The target was the anti-sigma-B factor antagonist from Planctomycetota, with the sequence: MLPSGMEIDINTGVATCKIDLPEVTHLEMQEMVDECMSLMRNDNIRNFVFDLEAVEFLASSCIGALVSFLQDIEHVKGKIAIANCKDNVSFLFKVTRLDSVFAIYDDVDDAIASF

The starting binder was an antibody Fv, numbered sequentially along each chain: VH: QVQLQESGAELVRPGASVKLSCKASGYTSTRVIMNWVKQRPGQGLEWIGNIDLEDGKTNYNQKFKDKATLTVDKSSNTAYIQLSSPTSEDSAVYYCTRSKRRLTYWGQGTTLTVSA VL: DIQLTQSPALMSASPGEKVTMTCSASSSVKRMYWYQQKPRSSPKPWIYLASNLASGVPARFSGSGSGTSYSLTISSMEAEDAATYYCQQKSYRPYTFGGGTKLELK

Predicted complex (target, then binder):
Amino acid sequence: MLPSGMEIDINTGVATCKIDLPEVTHLEMQEMVDECMSLMRNDNIRNFVFDLEAVEFLASSCIGALVSFLQDIEHVKGKIAIANCKDNVSFLFKVTRLDSVFAIYDDVDDAIASF
Amino acid sequence: QVQLQESGAELVRPGASVKLSCKASGYTSTRVIMNWVKQRPGQGLEWIGNIDLEDGKTNYNQKFKDKATLTVDKSSNTAYIQLSSPTSEDSAVYYCTRSKRRLTYWGQGTTLTVSA
Amino acid sequence: DIQLTQSPALMSASPGEKVTMTCSASSSVKRMYWYQQKPRSSPKPWIYLASNLASGVPARFSGSGSGTSYSLTISSMEAEDAATYYCQQKSYRPYTFGGGTKLELK
């Protein structure tokens, strides 16, 4: 059972993190980032894929936590990819220009393959 | 809705380079990875390679590294496969494919015939 | 390269029969896909990630397996199910396909 509403599968050094919450705000995002940071520190995981298939709403307040996490992962030479976004979540990344900051894929398999 | 439109059938002489195209539908803020697959009559499917339509990064099946060159025109969202020095073994249907939300979408296929 | 061996290469089934075909991998994989192809048509997504049916696939189809052994099952054969079925793994490049199982209506 995952305390953050996130299902994690680790394969060949890549953590695929499926966010199993329909609505994600700053609080939920920070809890998920904290769990990913624990994987980085304790299990030496450097590469993360966020699978947003189940996410219906991603609040703009989440953006700071995501960007901060990206900066932390980049300091350890890791990478973050985002995948399976529904149209309204994709639109949020577009209007905030985060589609130029994060590698965002239509499909989680493509995101995993990018590592 | 995902749509992939491939170029029309080609008949070429042996040795004459040929370039096939696959246009992905619509504007998107996401990265599209386009795959190419070969199918000869009575022979199964072979993955040729793929290309990221955003930055042109390629991965090739080693079997096809010296035969196929994958390129992209980002402004038209179009992927290309160029076949060098075609022989009769290159006569096949060529598919482009991409994935979205765990489903794989296939173009209609382009038949290439290399004349004897 | 991961080699996928599909068995049988050719099979027949009467309406109502249970059909099972297999896809064996030369080493362990996690991302297995199945496609249905009818003559003069592109392959269609059929089963993704071993066990999930693509949109519009009848519930009589199921997929199972893990590691090196995967299967596609039709609980009760229908005439429209006659086709060639291919498996593909996407765990390791090159993303290889099986040789196909041709299913014919008896």
């Amino acid at each position: 059972m995952l305390p953050s509403g996130m299902e994690i599968d680790i394969n060949t050094g890549v953590a695929t993190c499926k966010i199993d919450l329909p609505e994600v705000t700053h609080l939920e995002m920070q809890e998920m980032v904290d769990e990913c940071m624990s994987l980085m520190r304790n299990d030496n995981i450097r590469n993360f894929v966020f699978d947003l298939e189940a996410v219906e709403f991603l609040a703009s307040s989440c953006i700071g936590a995501l960007v901060s996490f990206l900066q932390d992962i980049e300091h350890v030479k890791g990478k973050i990819a985002i995948a399976n976004c529904k149209d309204n979540v994709s639109f949020l990344f577009k209007v905030t220009r985060l589609d130029s900051v994060f590698a965002i894929y239509d499909d989680v398999d493509d995101a995993i393959a990018s590592f | 809705q995902v749509q992939l439109q491939e170029s029309g059938a080609e008949l070429v002489r042996p040795g004459a380079s040929v370039k096939l195209s696959c246009k992905a539908s619509g504007y998107t803020s996401t990265r599209v990875i386009m795959n190419w697959v070969k199918q000869r009559p009575g022979q199964g499917l072979e993955w040729i390679g793929n290309i990221d339509l955003e930055d042109g990064k390629t991965n090739y099946n080693q079997k096809f590294k010296d035969k196929a060159t994958l390129t992209v025109d980002k402004s038209s969202n179009t992927a290309y496969i160029q076949l060098s020095s075609p022989t009769s073994e290159d006569s096949a249907v060529y598919y482009c494919t991409r994935s979205k939300r765990r489903l794989t979408y296939w173009g209609q296929g382009t038949t290439l015939t290399v004349s004897a | 390269d991961i080699q996928l061996t599909q068995s049988p290469a050719l099979m027949s089934a009467s309406p109502g029969e249970k059909v099972t075909m297999t896809c064996s991998a030369s080493s362990s994989v996690k991302r297995m896909y199945w496609y249905q192809q009818k003559p003069r048509s592109s392959p269609k997504p059929w089963i993704y990630l071993a066990s999930n049916l693509a949109s519009g696939v009848p519930a009589r189809f199921s997929g199972s397996g893990s590691g090196t052994s995967y299967s596609l099952t039709i609980s009760s054969m229908e005439a429209e199910d006659a086709a060639t079925y291919y498996c593909q793994q996407k765990s390791y490049r090159p993303y290889t396909f099986g040789g196909g199982t041709k299913l014919e209506l008896k």

All structures and outcomes described here came from computational prediction, and none was measured in an assay.

The first mutant carried histidine in place of heavy-chain Leu103, a CDR-H3 residue that only grazed target Asp107. The replacement did not appreciably alter predicted affinity. Histidine made the same marginal contact, and the parent sequence, meaning the best design so far, was retained.

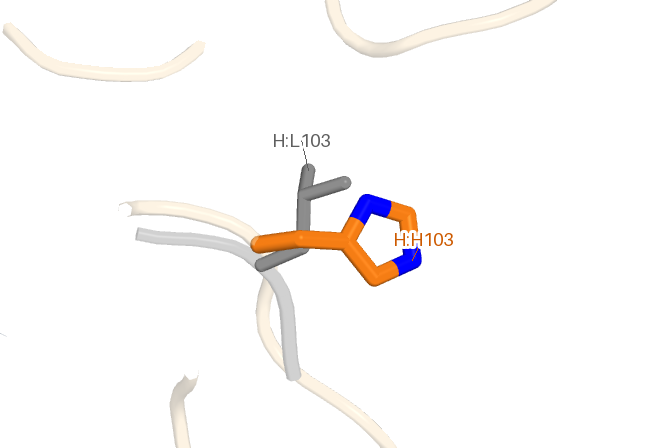
Histidine (orange) in place of heavy-chain Leu103 (gray), with no target residue, otherwise drawn in blue, close enough to appear. Each close-up shows one of several predicted models, with close polar atoms joined by dashes; the text goes by what most predictions agree on, which may be fewer bonds.

The second mutant combined histidine in place of heavy-chain Val32 with threonine in place of heavy-chain Arg101. Val32, in CDR-H1, had brushed target Asp106. Arg101, in CDR-H3, had lain against target Asn84 and Lys86, hydrogen-bonded to the Asn84 backbone, and bonded through its own backbone to Asp106 and Asp107. The pair was expected to weaken the complex greatly and was discarded. No reliable pose emerged, and neither replacement could be blamed alone.

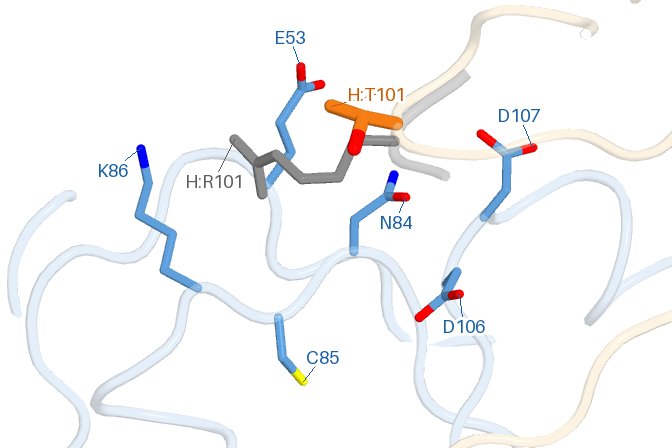
Threonine in place of heavy-chain Arg101, with target Glu53, Asn84 to Lys86, Asp106 and Asp107.

Lysine in place of heavy-chain Arg101 was then paired with asparagine in place of heavy-chain Arg98, which had formed a salt bridge from CDR-H3 to target Asp106. Modelled binding fell, and the parent sequence stood. The pose was again uncertain. Losing a charge partner for this acidic surface may have mattered, but that effect was not isolated.

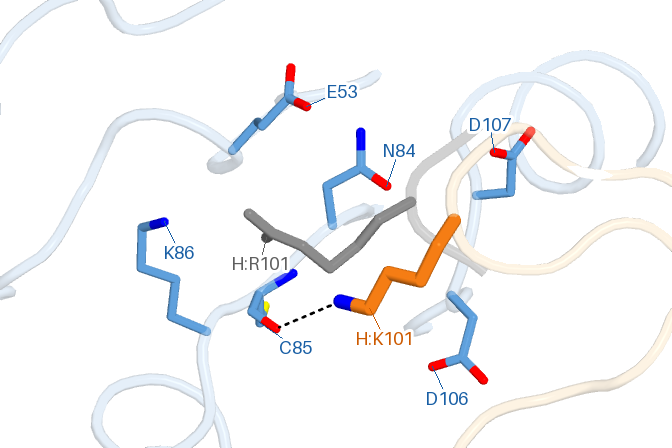
Lysine in place of heavy-chain Arg101, with target Glu53, Asn84 to Lys86, Asp106 and Asp107.

Aspartate in place of heavy-chain Tyr27 altered a CDR-H1 position with no persistent target contact. Predicted affinity stayed about the same, and the replacement was not kept. Aspartate did not engage the target either.

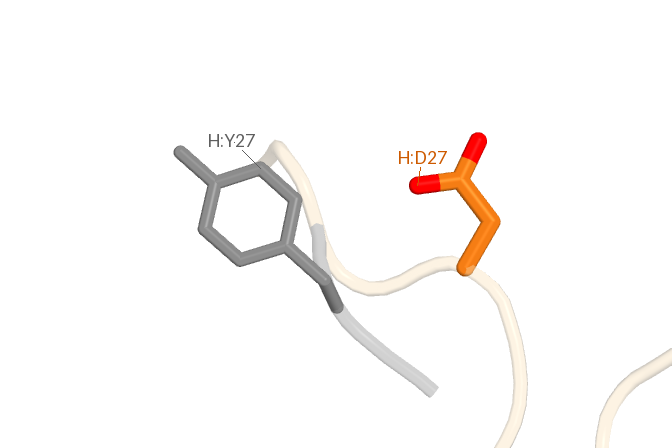
Aspartate in place of heavy-chain Tyr27, with the old binder overlaid on the new pose and no target residue near enough to draw.

Threonine in place of heavy-chain Ser99 added a methyl group to a CDR-H3 residue resting against target Asp107. It was expected to weaken the complex and was rejected. Threonine kept that contact, while heavy-chain Lys57 and light-chain Lys90 gained others, so the contacts did not explain the decline.

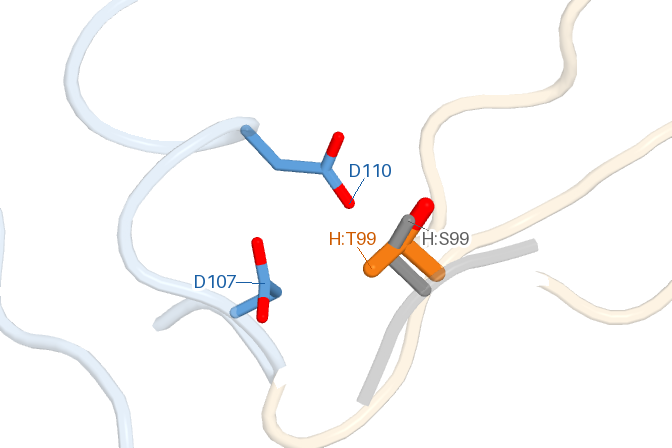
Threonine in place of heavy-chain Ser99, with target Asp107 and Asp110.

The next mutant had tyrosine in place of heavy-chain Val32, which had scarcely reached target Asp106. Computed binding improved, and this became the parent sequence. Tyrosine only skimmed target Tyr105, Asp106 and Asp110, but heavy-chain Arg31 and Ile33 gained backbone hydrogen bonds to Asp106 and Asp110, respectively. The larger side chain may have settled CDR-H1 into a more suitable conformation.

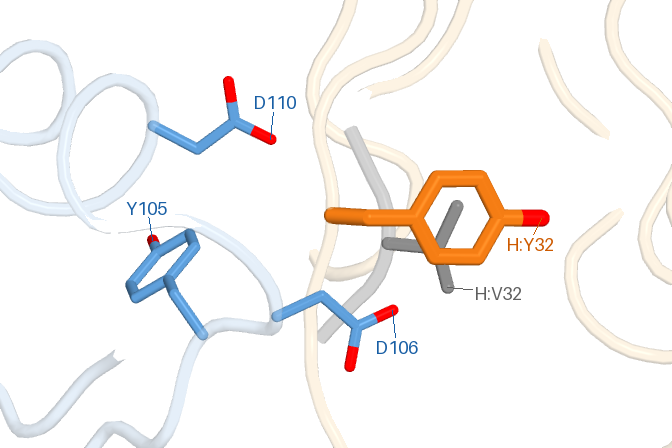
Tyrosine in place of heavy-chain Val32, with target Tyr105, Asp106 and Asp110.

In the same loop, phenylalanine was put in place of heavy-chain Ser29, then hydrogen-bonded to target Asp99. The replacement increased predicted affinity and was carried forward. The ring lay against the target's helical residues Ser90, Lys94 and Asp99, suggesting that broad packing was worth more here than a small polar contact.

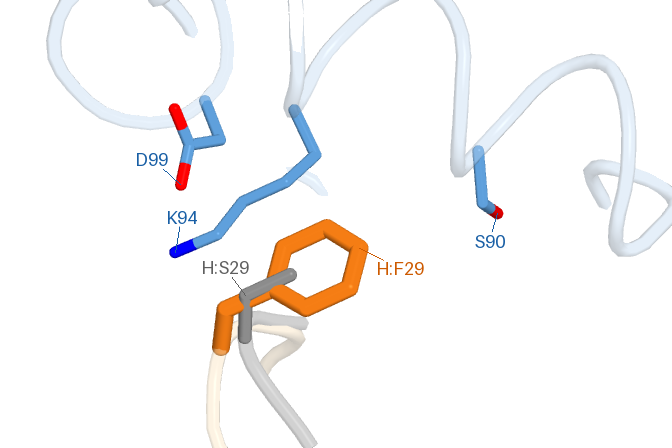
Phenylalanine in place of heavy-chain Ser29, with target Ser90, Lys94 and Asp99.

Serine was next tried in place of heavy-chain Tyr32, which lightly touched target Tyr105, Asp106 and Asp110. The complex was expected to be much weaker, so tyrosine stayed. Serine hydrogen-bonded to Asp106, but heavy-chain Asp52 lost its bond to target Tyr105. The new bond apparently could not substitute for the ring's support of the surrounding interface.

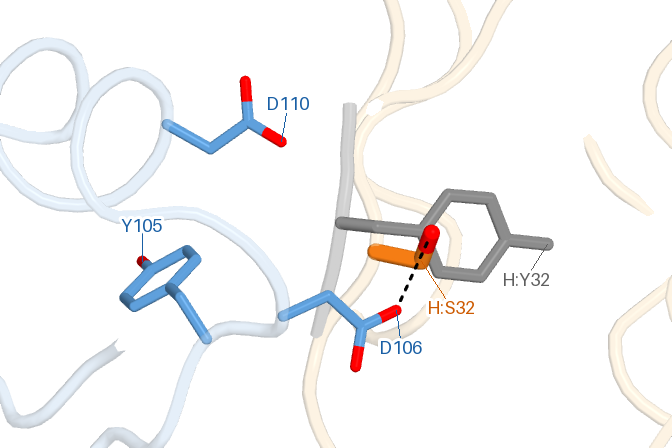
Serine in place of heavy-chain Tyr32, with target Tyr105, Asp106 and Asp110.

Another mutant carried phenylalanine in place of heavy-chain Arg101, which by then hydrogen-bonded to the backbones of target Glu53 and Asn84. Modelled binding was reduced, and arginine was retained. Phenylalanine preserved the packing along target Asn84 to Lys86 and the backbone pairing with Asp106, but lacked arginine's side-chain hydrogen bonds. Heavy-chain Lys100 also lost a salt bridge to target Asp87. Arginine's bonds probably outweighed any repulsion from nearby target Lys86.

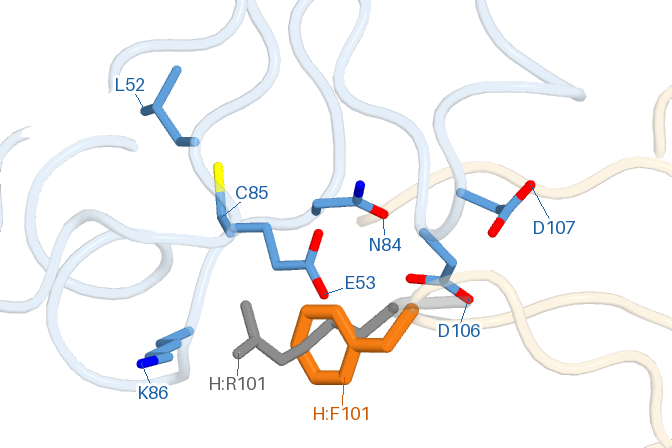
Phenylalanine in place of heavy-chain Arg101, with target Leu52, Glu53, Asn84 to Lys86, Asp106 and Asp107.

Glycine in place of heavy-chain Arg102 came together with arginine in place of light-chain Tyr95. Arg102, in CDR-H3, had formed salt bridges with target Asp51 and Glu53 while lying near the like-charged Lys18. Tyr95, in CDR-L3, had made no lasting contact. Predicted affinity increased, and both replacements entered the parent sequence. Glycine kept the backbone bond to target Asp107, Arg95 just reached Asp109, and light-chain Lys30 gained a salt bridge to target Asp9. Relief of repulsion, loop flexibility or the relocated positive charge could each have contributed.

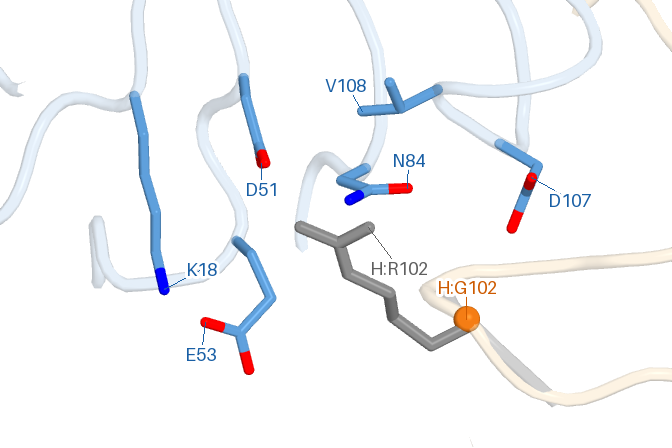
Glycine in place of heavy-chain Arg102, with target Lys18, Asp51, Glu53, Asn84, Asp107 and Val108.

In this background, serine was again put in place of heavy-chain Tyr32, which now rested on target Asp106. It was expected to weaken the complex and was not adopted. Serine made only glancing contact with target Asp106 and Asp110, and heavy-chain Arg31 lost its packing against target Ala103 and Ile104, consistent with tyrosine helping to position its neighbours.

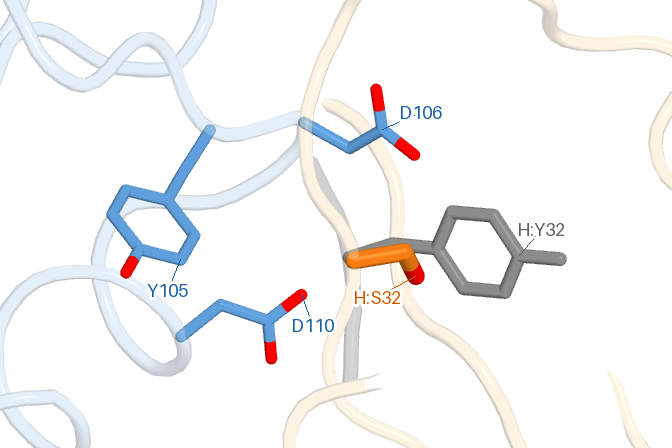
Serine in place of heavy-chain Tyr32, shown with target Tyr105, Asp106 and Asp110.

Glycine in place of light-chain Tyr92 removed a CDR-L3 ring that grazed target Asn11. This did essentially nothing to computed binding, and the parent sequence remained. Glycine made no stable contact, suggesting that the ring had contributed little.

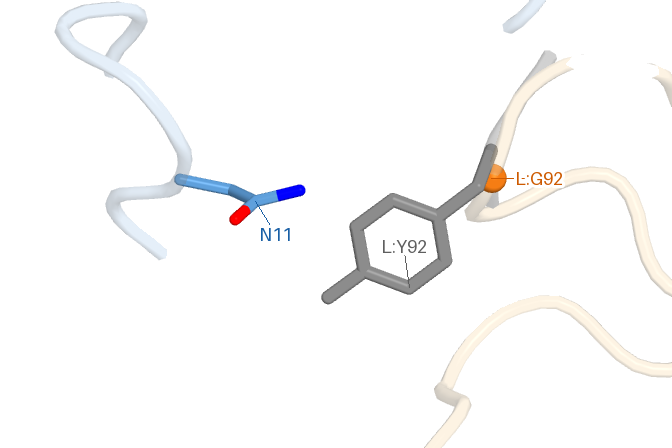
Glycine in place of light-chain Tyr92, with target Asn11.

Lysine was then put in place of the adjacent light-chain Arg93, which hydrogen-bonded to the backbone of target Ala113. Predicted affinity was essentially unaltered, and arginine stayed. Lysine did not maintain the bond, which therefore seemed dispensable.

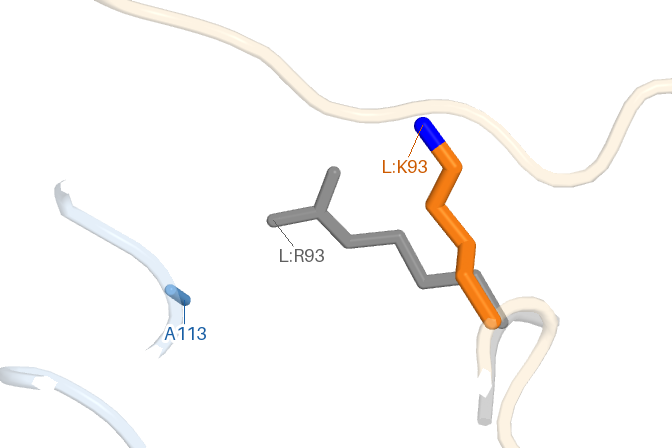
Lysine in place of light-chain Arg93, with target Ala113.

In CDR-L1, glutamine was tried in place of light-chain Tyr33, a hydrogen-bond partner of target Asp109. The complex was expected to be about as stable as before, and the mutant was set aside. Glutamine lost the contact, but light-chain Lys90 formed salt bridges with target Asp107 and Asp109, as did light-chain Arg95 with Asp110, possibly compensating.

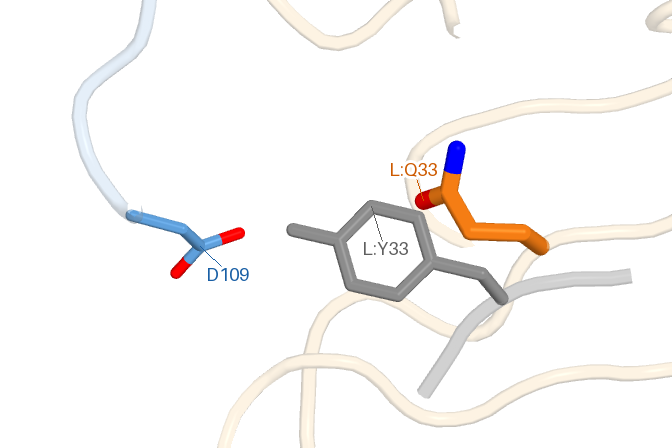
Glutamine in place of light-chain Tyr33, with target Asp109.

Glutamine was also tried in place of heavy-chain Arg31, which lay along target Ala103, Ile104 and Tyr105 and paired its backbone with Ile104 and Asp106. Modelled binding fell relative to the parent sequence, which was kept. The backbone bonds survived, but packing against Ile104 did not. Arginine's length, and perhaps its charge near an acidic surface, seemed to matter.

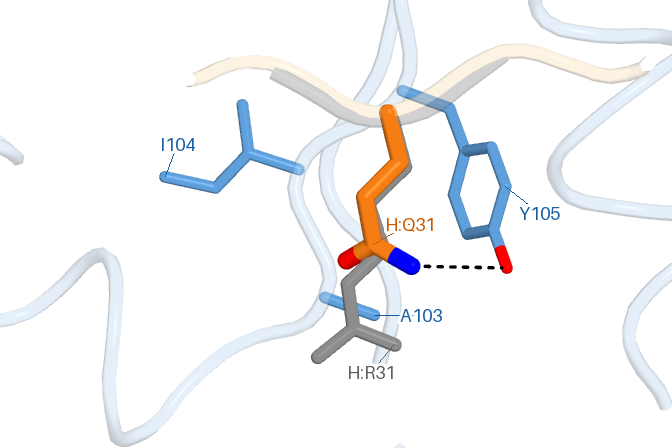
Glutamine in place of heavy-chain Arg31, with target Ala103, Ile104 and Tyr105.

Methionine in place of heavy-chain Ile33 was combined with asparagine in place of light-chain Tyr92. Ile33 had met target Asp110 through packing and a backbone hydrogen bond, while Tyr92 had brushed Asn11. The pair increased predicted affinity and was carried forward. Methionine kept the Asp110 contacts and extended along the target helix to Ala113 and Ser114, which heavy-chain Asn59 and Lys57, respectively, now also engaged. Asn92 only skimmed target Asn11 and Thr12. The wider coverage of the helix offered a plausible reason, although neither replacement was tested alone.

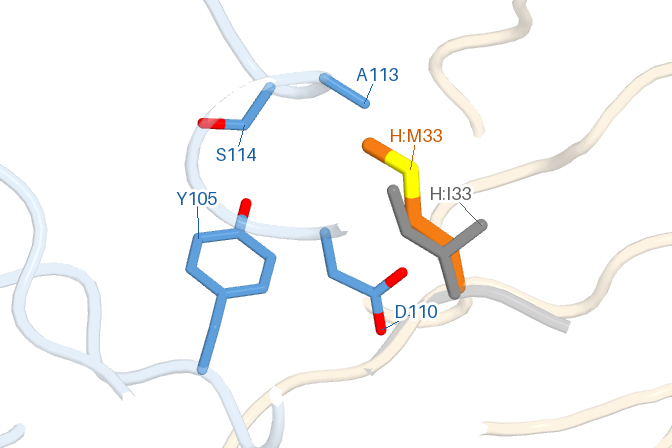
Methionine in place of heavy-chain Ile33, with target Tyr105, Asp110, Ala113 and Ser114.

Leucine in place of heavy-chain Arg101 was paired with tyrosine in place of light-chain Arg95. Both arginines had hydrogen-bonded to the target backbone, the former at Glu53 and Asn84 and the latter at Asp109. The pair was expected to weaken the complex greatly and was rejected. Leucine retained contact with target Asn84 and backbone pairing with Asp106, while tyrosine merely grazed Asp109 and Ala113. Losing the charges and hydrogen bonds probably contributed, in proportions that could not be separated.

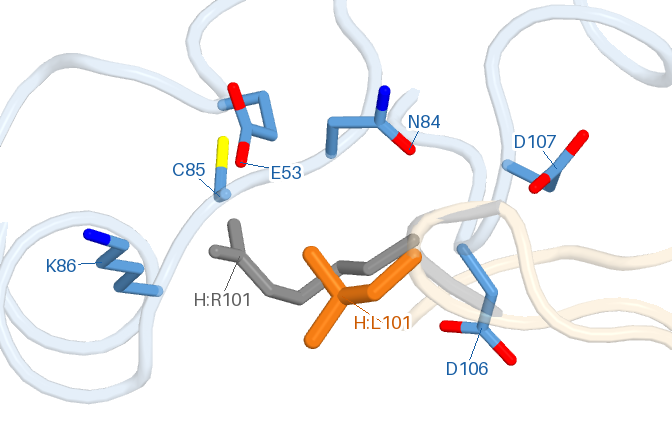
Leucine in place of heavy-chain Arg101, with target Glu53, Asn84 to Lys86, Asp106 and Asp107.

The best design thus carried heavy-chain Phe29, Tyr32, Met33 and Gly102 with light-chain Asn92 and Arg95. It had a confidently modelled interface and was predicted to bind far better than the starting Fv. Its sequence was: VH: QVQLQESGAELVRPGASVKLSCKASGYTFTRYMMNWVKQRPGQGLEWIGNIDLEDGKTNYNQKFKDKATLTVDKSSNTAYIQLSSPTSEDSAVYYCTRSKRGLTYWGQGTTLTVSA VL: DIQLTQSPALMSASPGEKVTMTCSASSSVKRMYWYQQKPRSSPKPWIYLASNLASGVPARFSGSGSGTSYSLTISSMEAEDAATYYCQQKSNRPRTFGGGTKLELK

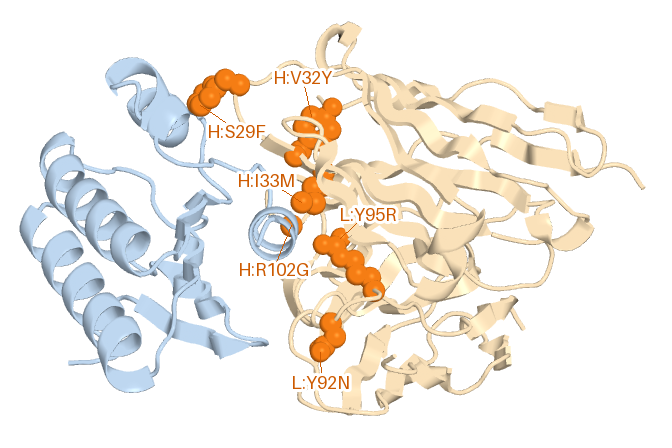
The final complex, with the target pale blue, the binder pale orange and side chains differing from the start as orange spheres.

Overall, the predictions favored a binder that followed the target from Ala103 to Ser114 with backbone hydrogen bonds and met its aspartates with positive side chains. Heavy-chain Arg31 and Arg101 paired with the target backbone, while heavy-chain Arg98 and light-chain Arg31 formed salt bridges with target Asp106 and Asp109, respectively. In CDR-H1, large side chains were preferred: aromatic rings at 29 and 32, arginine at 31 and, less certainly, methionine at 33. In CDR-H3, the preference was for serine at 99 and a hydrogen-bonding arginine at 101, with glycine at 102 supported only in combination with light-chain Arg95.

The predictions argued against shrinking heavy-chain Tyr32, branching heavy-chain Ser99, or replacing heavy-chain Arg31 or Arg101, even where their backbone pairing survived. Single replacements at heavy-chain 27 and 103 and light-chain 33, 92 and 93 made little difference to predicted binding.